# An antibody against a halobacterial FIST domain, edit by edit

The target surface covered by this antibody combines helices, strands and loops. Methionines and a lysine project from the helices, aromatic side chains lie along the strands, and the loops carry several acidic residues. It belongs to a FIST domain-containing protein from Halobacteria, and the sequence used here may be just one domain of that protein.

Target sequence: MSADKRAEFLAGERTDDVALFLADSFVSNESIADYGESVPGGTLLIVSGDTGRSVFQKATGMEAMGFAKQAMGTEGDIAADLSAADCPEGDHDVEFIFAFAEEQNEEVGGLYGEGDVIHAYAYCACGTAFSHKWVAGER

The binder is an antibody Fv, made of heavy-chain and light-chain variable domains.

Starting design: VH: EVQLVESGGGLVQPGGSLRLSCAASGFTLSFSHMNWVRQAPGKGLEWVSWIFGVLGNTYYADSVKGRFTISRDNAKNSLSLQMNSLRDEDTAVYYCARATHINNTIAIDVWGQGTTVTVSS VL: DIQMTQSPSSVSASVGDRVTITCRASQGINNRLAWYQQKPGKAPKFLIYAASNLQSGVPSRFSGSGSGTDFTLTISSLQPEDFATYYCLQSDSLRDTFGGGTKVEIK

Predicted complex (target, then binder):
Amino acid sequence: MSADKRAEFLAGERTDDVALFLADSFVSNESIADYGESVPGGTLLIVSGDTGRSVFQKATGMEAMGFAKQAMGTEGDIAADLSAADCPEGDHDVEFIFAFAEEQNEEVGGLYGEGDVIHAYAYCACGTAFSHKWVAGER
Amino acid sequence: EVQLVESGGGLVQPGGSLRLSCAASGFTLSFSHMNWVRQAPGKGLEWVSWIFGVLGNTYYADSVKGRFTISRDNAKNSLSLQMNSLRDEDTAVYYCARATHINNTIAIDVWGQGTTVTVSS
Amino acid sequence: DIQMTQSPSSVSASVGDRVTITCRASQGINNRLAWYQQKPGKAPKFLIYAASNLQSGVPSRFSGSGSGTDFTLTISSLQPEDFATYYCLQSDSLRDTFGGGTKVEIK
């Protein structure tokens, strides 16, 4: 897997793709790890939205949008490279991260008016779900 | 400049089918959380279905699940609702609607003008 | 599904009156509630998101409050153009749910 895919996604240049990070400590099905890039602590996939939804469900047992709604209620710090995050409840291991881009919306102020937005969502081993968002290309 | 324009409404008999379309302009539909919402004559608004952003996952109200299918054509920047096994209670104005993230919520921010479906023998 | 109970179903009021509309959710929805205005024959118009935030272009006489299960839309001084039906919408669950609507009639 090329670092070019991750860089392109973070720059807002892969608008039909999503990102999924699965920690080594979390993945129990090695076949999922074969579809992504090995990164420190886990596997990162940059795949189409349809594939990402399927892989997310298979890996986590969760429906992706249900998880996103759970996670968006709590802000936290997710690394710009999508391979690590800081749990807001303590020094805990993050089990997975997924991210997608949303198109700039000039009628919504602040961040959303400045460019396309990366929405990232993380799940901690402690059970805490949290979110981080930023303008694509600005981290 | 953001616009949603529905089409495809009409008169149909119970058990029949219709396909509604919604043309989007001023934004990229595939990034957006798209909805169908309906309103029966003299009644309130009822959410029907959504398709979520790049992930493409879908959800349906119990009243239409198994009969209606939401889909989109990203190349044409359009949304569709395939309605099968139509019933009298499906008679309504059908709105296409966009939702967006705003502060840690998702809300419908843009509505189309609606298209009317009448199911009558 | 989360049920949204909106009250009153209608209210008659004079220009300048304060009007209060409530929505109650059957379970906690945090602040994931929006308010919409609909005039006869027209599509709904977006007023308030996240329970209390006014959308751009919405007059300051509109305000929203609440969290959890109980939510209120207030029009502080009713104007002739505020004659409409108002709906709340919850988006906390995977299936969105509207309230039953409140028709505001100008005396």

All structures and binding effects described here are computed by a model rather than measured. Numbering runs sequentially along each chain and follows no antibody convention. Each step makes one edit to the parent sequence, meaning the best design so far, and is compared with it.

## The heavy chain around target Glu103 and Tyr112

The first step changes heavy-chain threonine 28 to alanine in CDR-H1, the first heavy-chain binding loop. The threonine hydrogen-bonds to target Glu103 through both its backbone and its side chain.

The alanine variant is predicted to bind about as well as the parent sequence. The backbone bond survives, so the lost hydroxyl seems to contribute little. Thr28 stays.

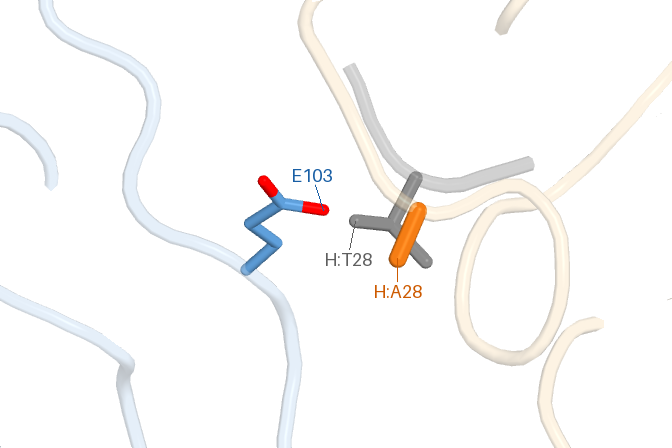
Heavy-chain threonine 28 to alanine beside target Glu103, with the old side chain in gray, the new one in orange and the target in blue. Each close-up shows one of several predicted models, with close polar atoms joined by dashes; the text goes by what most predictions agree on, which may be fewer bonds.

Next comes heavy-chain asparagine 103 to aspartate, in CDR-H3. The asparagine only grazes target Tyr112.

With the parent sequence as the baseline, this edit raises predicted affinity, and it is carried forward. Asp103 makes backbone hydrogen bonds to target Tyr112 and Lys133, while light-chain Arg32 gains contact with target Met72. The aspartate may help by settling the loop into a better position, and its negative charge may suit the nearby lysine.

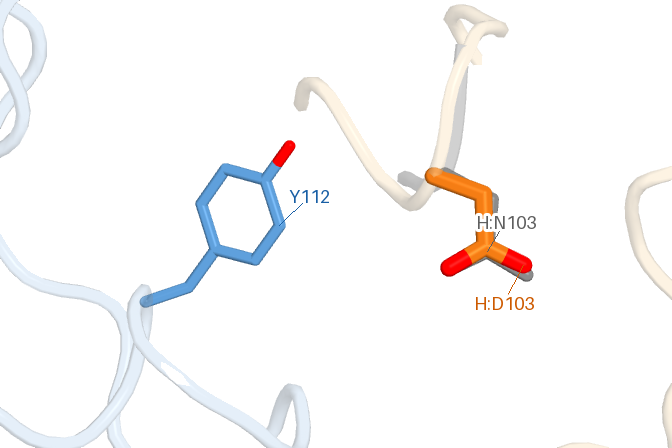
Heavy-chain asparagine 103 to aspartate, with target Tyr112.

At the base of CDR-H3, the next step changes heavy-chain arginine 98 to serine. The arginine makes only glancing contact with target Asn105.

What this edit does to modelled binding is weaken it sharply, so Arg98 stays. The model cannot place the variant on the target with confidence. So faint a contact hardly explains the loss, but an arginine here often supports the shape of CDR-H3, which may be its job in this antibody.

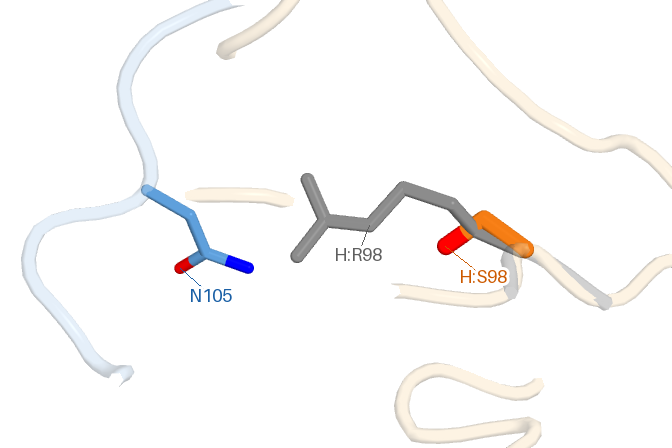
Heavy-chain arginine 98 to serine, laid onto the parent's pose, with target Asn105.

## The helical face around target Lys69 and Met72

Further along CDR-H3, we turn to heavy-chain threonine 105 to lysine. The threonine just brushes target Met72.

Given this edit, the model expects greatly diminished binding, and it finds no reliable arrangement for the complex. A long, charged side chain may fit poorly where a short, branched one helps shape the loop, though there are no contacts to confirm this. Thr105 is kept.

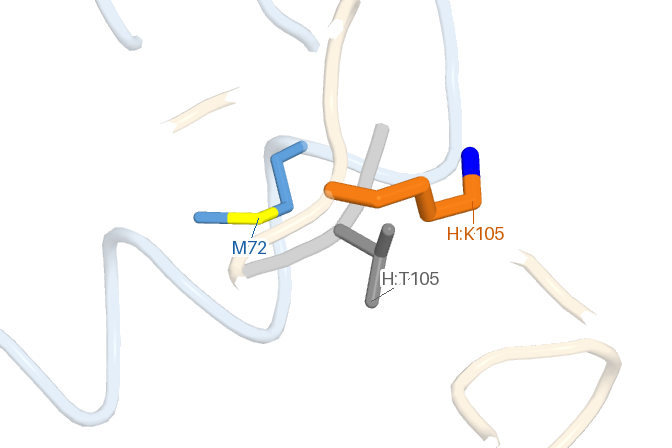
Heavy-chain threonine 105 to lysine, laid onto the parent's pose, with target Met72.

In CDR-L1, the edit is light-chain arginine 32 to tyrosine. The arginine donates a hydrogen bond to the backbone of target Lys69 and rests against target Met72.

Introduced into the binder, tyrosine gives a predicted affinity that is severely compromised. The variant's placement is too uncertain to read contacts from. Plausibly, a rigid ring cannot reproduce arginine's flexible reach to the target backbone. The edit is dropped.

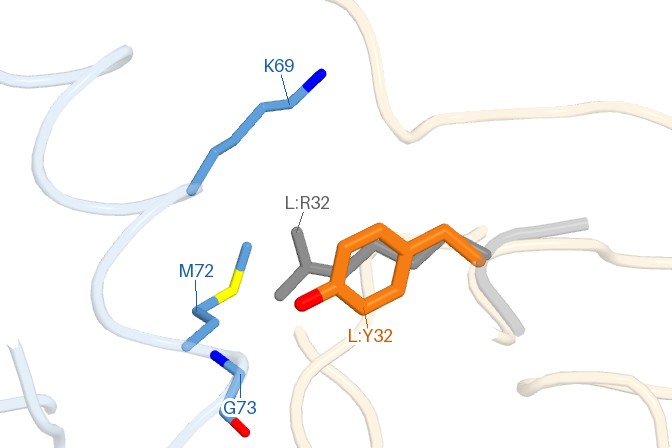
Light-chain arginine 32 to tyrosine, with target Lys69, Met72 and Gly73.

## CDR-H1, CDR-H2 and the patch around target Met65

The next step takes heavy-chain asparagine 57 to histidine. In the parent sequence, this CDR-H2 residue lies against target Arg53 and hydrogen-bonds to target Glu63.

Introduce histidine and what you get is a decline in predicted binding. His57 holds no consistent contact with the target, and light-chain Arg32 loses touch with target Met72. The compact amide seems to fit between these charged neighbours better than a ring does, and Asn57 remains.

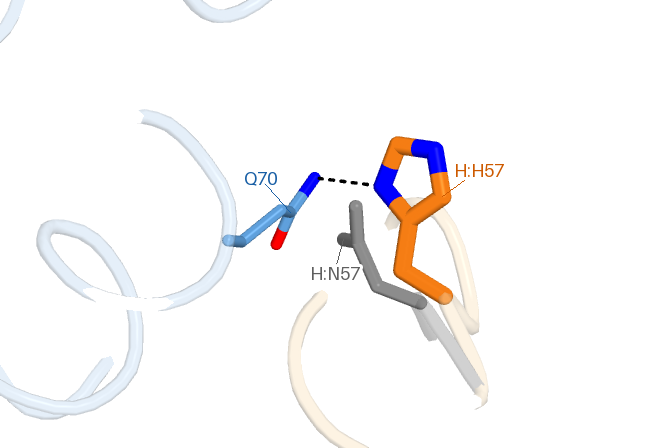
Heavy-chain asparagine 57 to histidine, with the parent laid onto the variant's pose and target Gln70 drawn.

Over in CDR-H1, the edit is heavy-chain phenylalanine 31 to arginine. The phenyl ring sits against target Thr15, Glu102 and Glu103.

The arginine variant is a stronger predicted binder than the parent sequence, and takes its place. Arg31 still touches target Thr15 and Glu103 and adds a salt bridge to target Asp116. A positive charge probably suits this acidic area better than a nonpolar ring. The gain comes even though light-chain Arg32 loses its contact with target Met72.

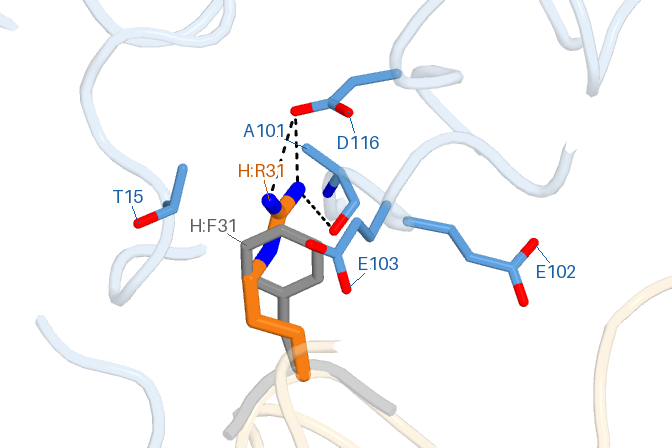
Heavy-chain phenylalanine 31 to arginine, with target Thr15, Ala101, Glu102, Glu103 and Asp116.

Back in CDR-H2, we change heavy-chain phenylalanine 52 to serine. The ring meets two hydrophobic target residues, Met65 and Phe100.

Relative to the parent sequence, serine raises computed affinity by a large margin and is carried forward. Ser52 touches only target Met65, which now also meets heavy-chain His33. Meanwhile, heavy-chain His101 loses its side-chain hydrogen bond to target Glu102. A likely reading is that the ring crowds this spot, and a small residue lets its neighbours close around the methionine.

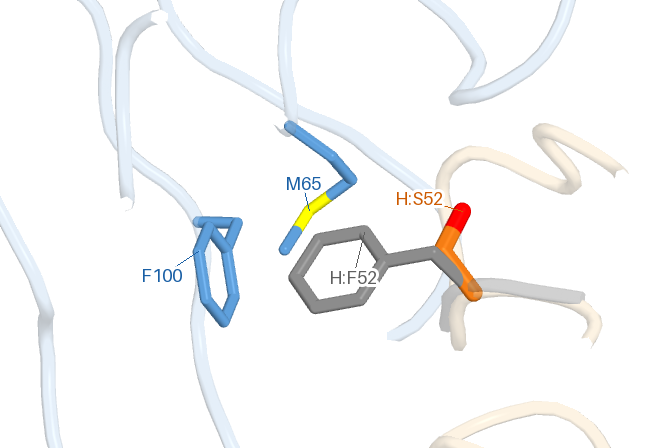
Heavy-chain phenylalanine 52 to serine, with target Met65 and Phe100.

The following step changes heavy-chain phenylalanine 27 to valine, in CDR-H1. This ring scarcely reaches target Glu103.

What valine does to predicted binding is leave it much as it is. It has the same marginal contact with the glutamate, suggesting that neither side chain does much at the interface. Phe27 stays.

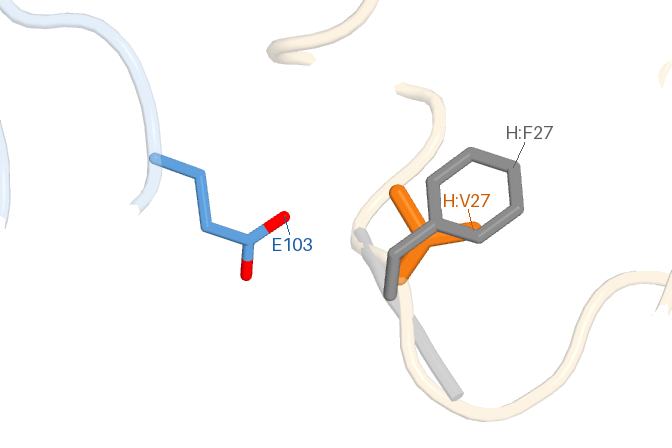
Heavy-chain phenylalanine 27 to valine, with target Glu103.

In CDR-H2, heavy-chain valine 54 to threonine exchanges a methyl group for a hydroxyl. The valine leans on target Asp16.

Given threonine, the model expects essentially unaltered binding. Thr54 keeps that contact and also reaches target Val18. The two side chains are similar in shape, which may matter more here than polarity. The parent sequence keeps Val54.

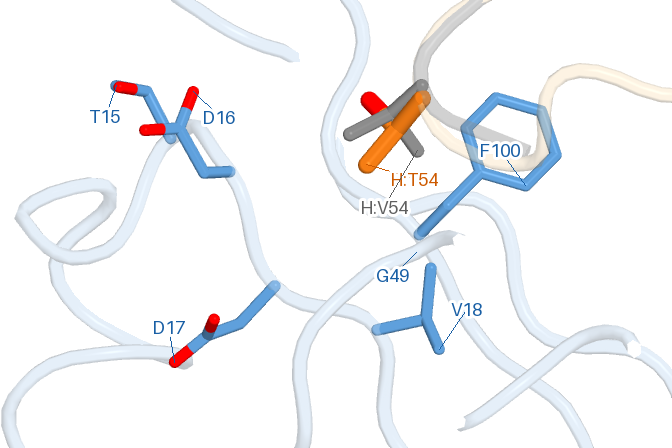
Heavy-chain valine 54 to threonine, with target Thr15, Asp16, Asp17, Val18, Gly49 and Phe100.

The next edit in this loop is heavy-chain serine 52 to tyrosine. The serine's only target partner is Met65.

Placed in the binder, tyrosine gives a lower modelled affinity, so Ser52 stays. Tyr52 still touches target Met65, and heavy-chain His101 regains its bond to target Glu102, but heavy-chain Leu55 loses contact with the methionine. Both aromatic residues at position 52 rank below serine, supporting the idea that bulk here disturbs the surrounding fit.

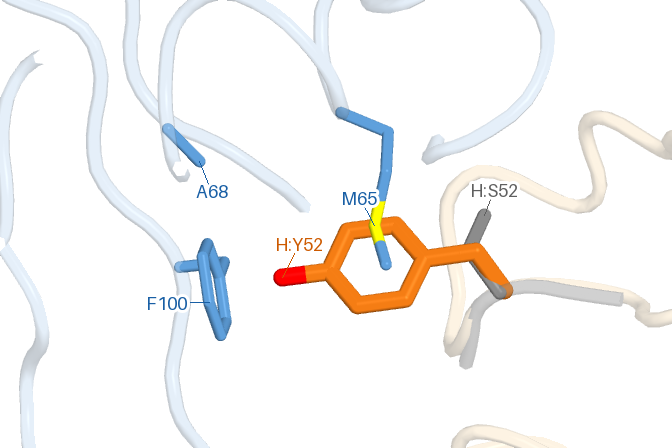
Heavy-chain serine 52 to tyrosine, with target Met65, Ala68 and Phe100.

## CDR-H3 along target Glu102 and Asn105

Near the end of CDR-H3, heavy-chain aspartate 109 to asparagine removes a negative charge. The aspartate hydrogen-bonds to target Asn105.

Make this edit and what you get is no real shift in predicted binding. Asn109 lacks the bond and only skims target Asn105, Glu107 and Val108. The bond therefore looks dispensable, perhaps because water can take its place. Asp109 is retained.

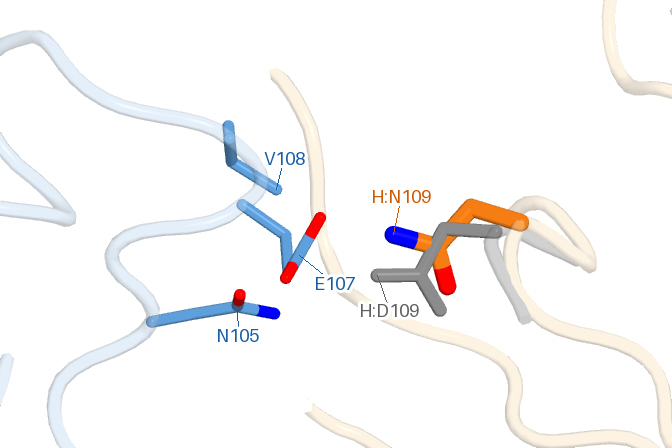
Heavy-chain aspartate 109 to asparagine, with target Asn105, Glu107 and Val108.

Next is heavy-chain histidine 101 to tyrosine. The histidine nestles against Phe100, Glu102 and His119 on the target's strands, and makes a backbone hydrogen bond to that glutamate.

The tyrosine variant is predicted to be a weaker binder than the parent sequence and is set aside. It keeps all those contacts and adds target Met65 and Met72, so the contacts alone do not explain the result. The larger ring may be too tight a fit.

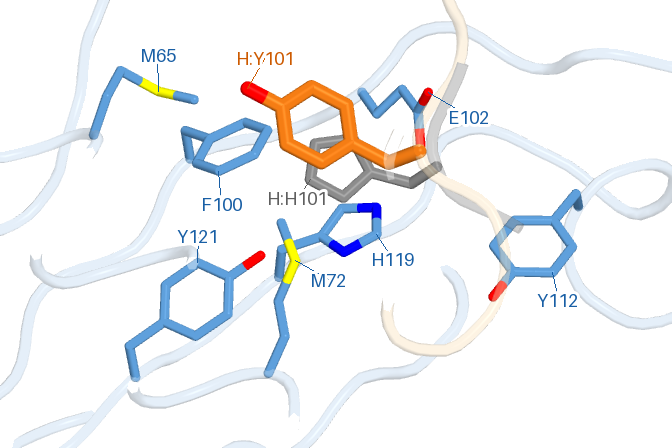
Heavy-chain histidine 101 to tyrosine, with target Met65, Met72, Phe100, Glu102, Tyr112, His119 and Tyr121.

One position earlier, we change heavy-chain threonine 100 to histidine. The threonine forms hydrogen bonds with target Glu102 and Asn105.

Against the parent sequence, histidine keeps computed affinity near baseline. His100 bonds to target Glu102 and the backbone of target Glu103, and lies against target Glu102, Asn105 and Tyr112. This looks like an even trade of polar interactions, with no clear reward for the extra contact. Thr100 stays.

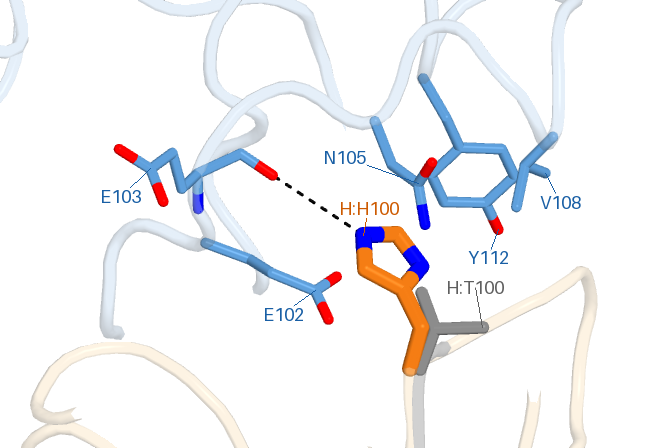
Heavy-chain threonine 100 to histidine, with target Glu102, Glu103, Asn105, Val108 and Tyr112.

## From target Lys69 across to Val18 and Phe98

In CDR-H3, heavy-chain isoleucine 106 to valine shortens the side chain by one carbon. The isoleucine presses against target Lys69 and Met72.

What this trim does to expected binding is weaken it. Val106 reaches the methionine but no longer the lysine, so isoleucine's extra length probably helps fill the space along the helix. Ile106 is kept.

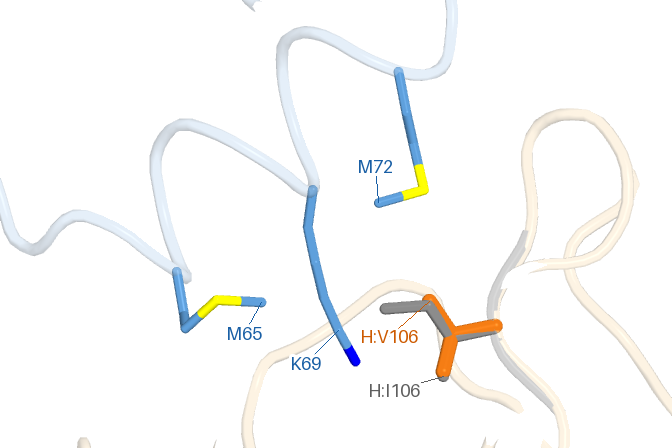
Heavy-chain isoleucine 106 to valine, with target Met65, Lys69 and Met72.

Beside the same helix, the edit is light-chain arginine 32 to phenylalanine. In the current parent sequence, the arginine's contact is its hydrogen bond to the backbone of target Lys69.

Given phenylalanine, the model expects diminished binding, and Arg32 remains. The ring rests on target Met72, and light-chain Leu94 gains contact with target Glu63, but the hydrogen bond is gone. Together with the tyrosine result, this suggests that aromatic packing is a poor substitute for a long, positively charged hydrogen-bond donor.

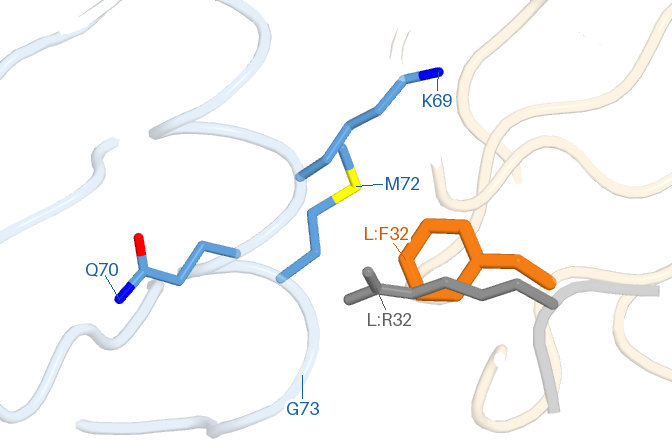
Light-chain arginine 32 to phenylalanine, with target Lys69, Gln70, Met72 and Gly73.

In CDR-H2, we change heavy-chain leucine 55 to tryptophan. The leucine sits among target Val18, Arg53, Ala64, Met65 and Phe98, with a backbone hydrogen bond to that arginine.

Introduced here, tryptophan gives a predicted affinity that is roughly conserved. It keeps the backbone bond and adds target Leu20, Gly52 and Phe100, while giving up target Met65. This largely hydrophobic pocket seems to accept the larger residue without rewarding it. Leu55 stays.

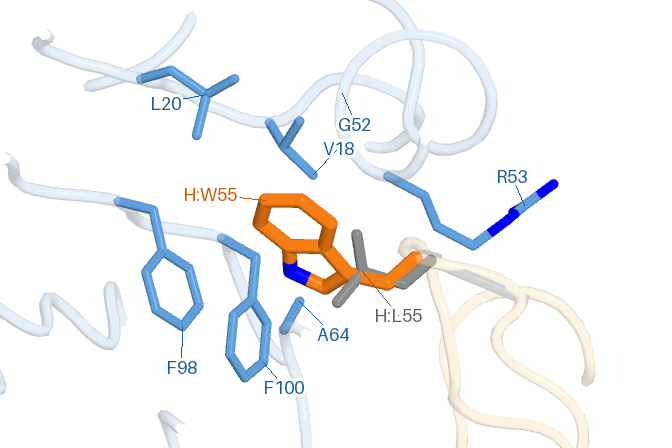
Heavy-chain leucine 55 to tryptophan, with target Val18, Leu20, Gly52, Arg53, Ala64, Phe98 and Phe100.

## The interface as a whole

The best design of the series carries three heavy-chain edits: asparagine 103 to aspartate, phenylalanine 31 to arginine and phenylalanine 52 to serine. It is predicted to bind far better than the starting design, and the model is confident in its interface.

Final design: VH: EVQLVESGGGLVQPGGSLRLSCAASGFTLSRSHMNWVRQAPGKGLEWVSWISGVLGNTYYADSVKGRFTISRDNAKNSLSLQMNSLRDEDTAVYYCARATHIDNTIAIDVWGQGTTVTVSS VL: DIQMTQSPSSVSASVGDRVTITCRASQGINNRLAWYQQKPGKAPKFLIYAASNLQSGVPSRFSGSGSGTDFTLTISSLQPEDFATYYCLQSDSLRDTFGGGTKVEIK

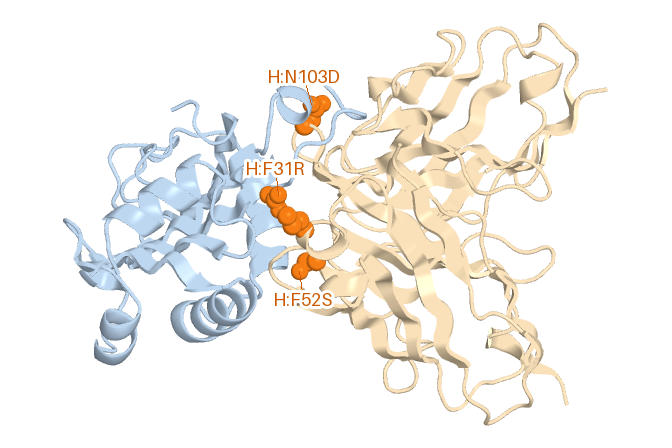
The final complex, with the target in pale blue, the binder in pale orange and the side chains that differ from the start as orange spheres.

Around target Met65, the predictions favor a small residue at heavy-chain position 52. With serine there, heavy-chain His33, Trp50, Leu55, Asn57 and Tyr59 and light-chain Leu94 all gather on the methionine. Near the target's acidic loops, they favor arginine at heavy-chain position 31, facing target Asp116, and aspartate at heavy-chain position 103, beside target Tyr112.

At target Lys69 and Met72, the preferred partners are light-chain Arg32, which reaches the backbone, and the full hydrophobic length of heavy-chain Ile106. Light-chain Ser91, Ser93 and Asp96 also engage that lysine, though no step tests them. Heavy-chain positions 27, 28, 54, 55, 100 and 109 each tolerate the one alternative tried, without a clear gain.

The predictions argue against aromatic rings at heavy-chain position 52 and light-chain position 32, and against replacing heavy-chain Asn57 with histidine or His101 with tyrosine. They also favor keeping heavy-chain Arg98 and Thr105, which hardly meet the target but may hold CDR-H3 in the shape this surface needs.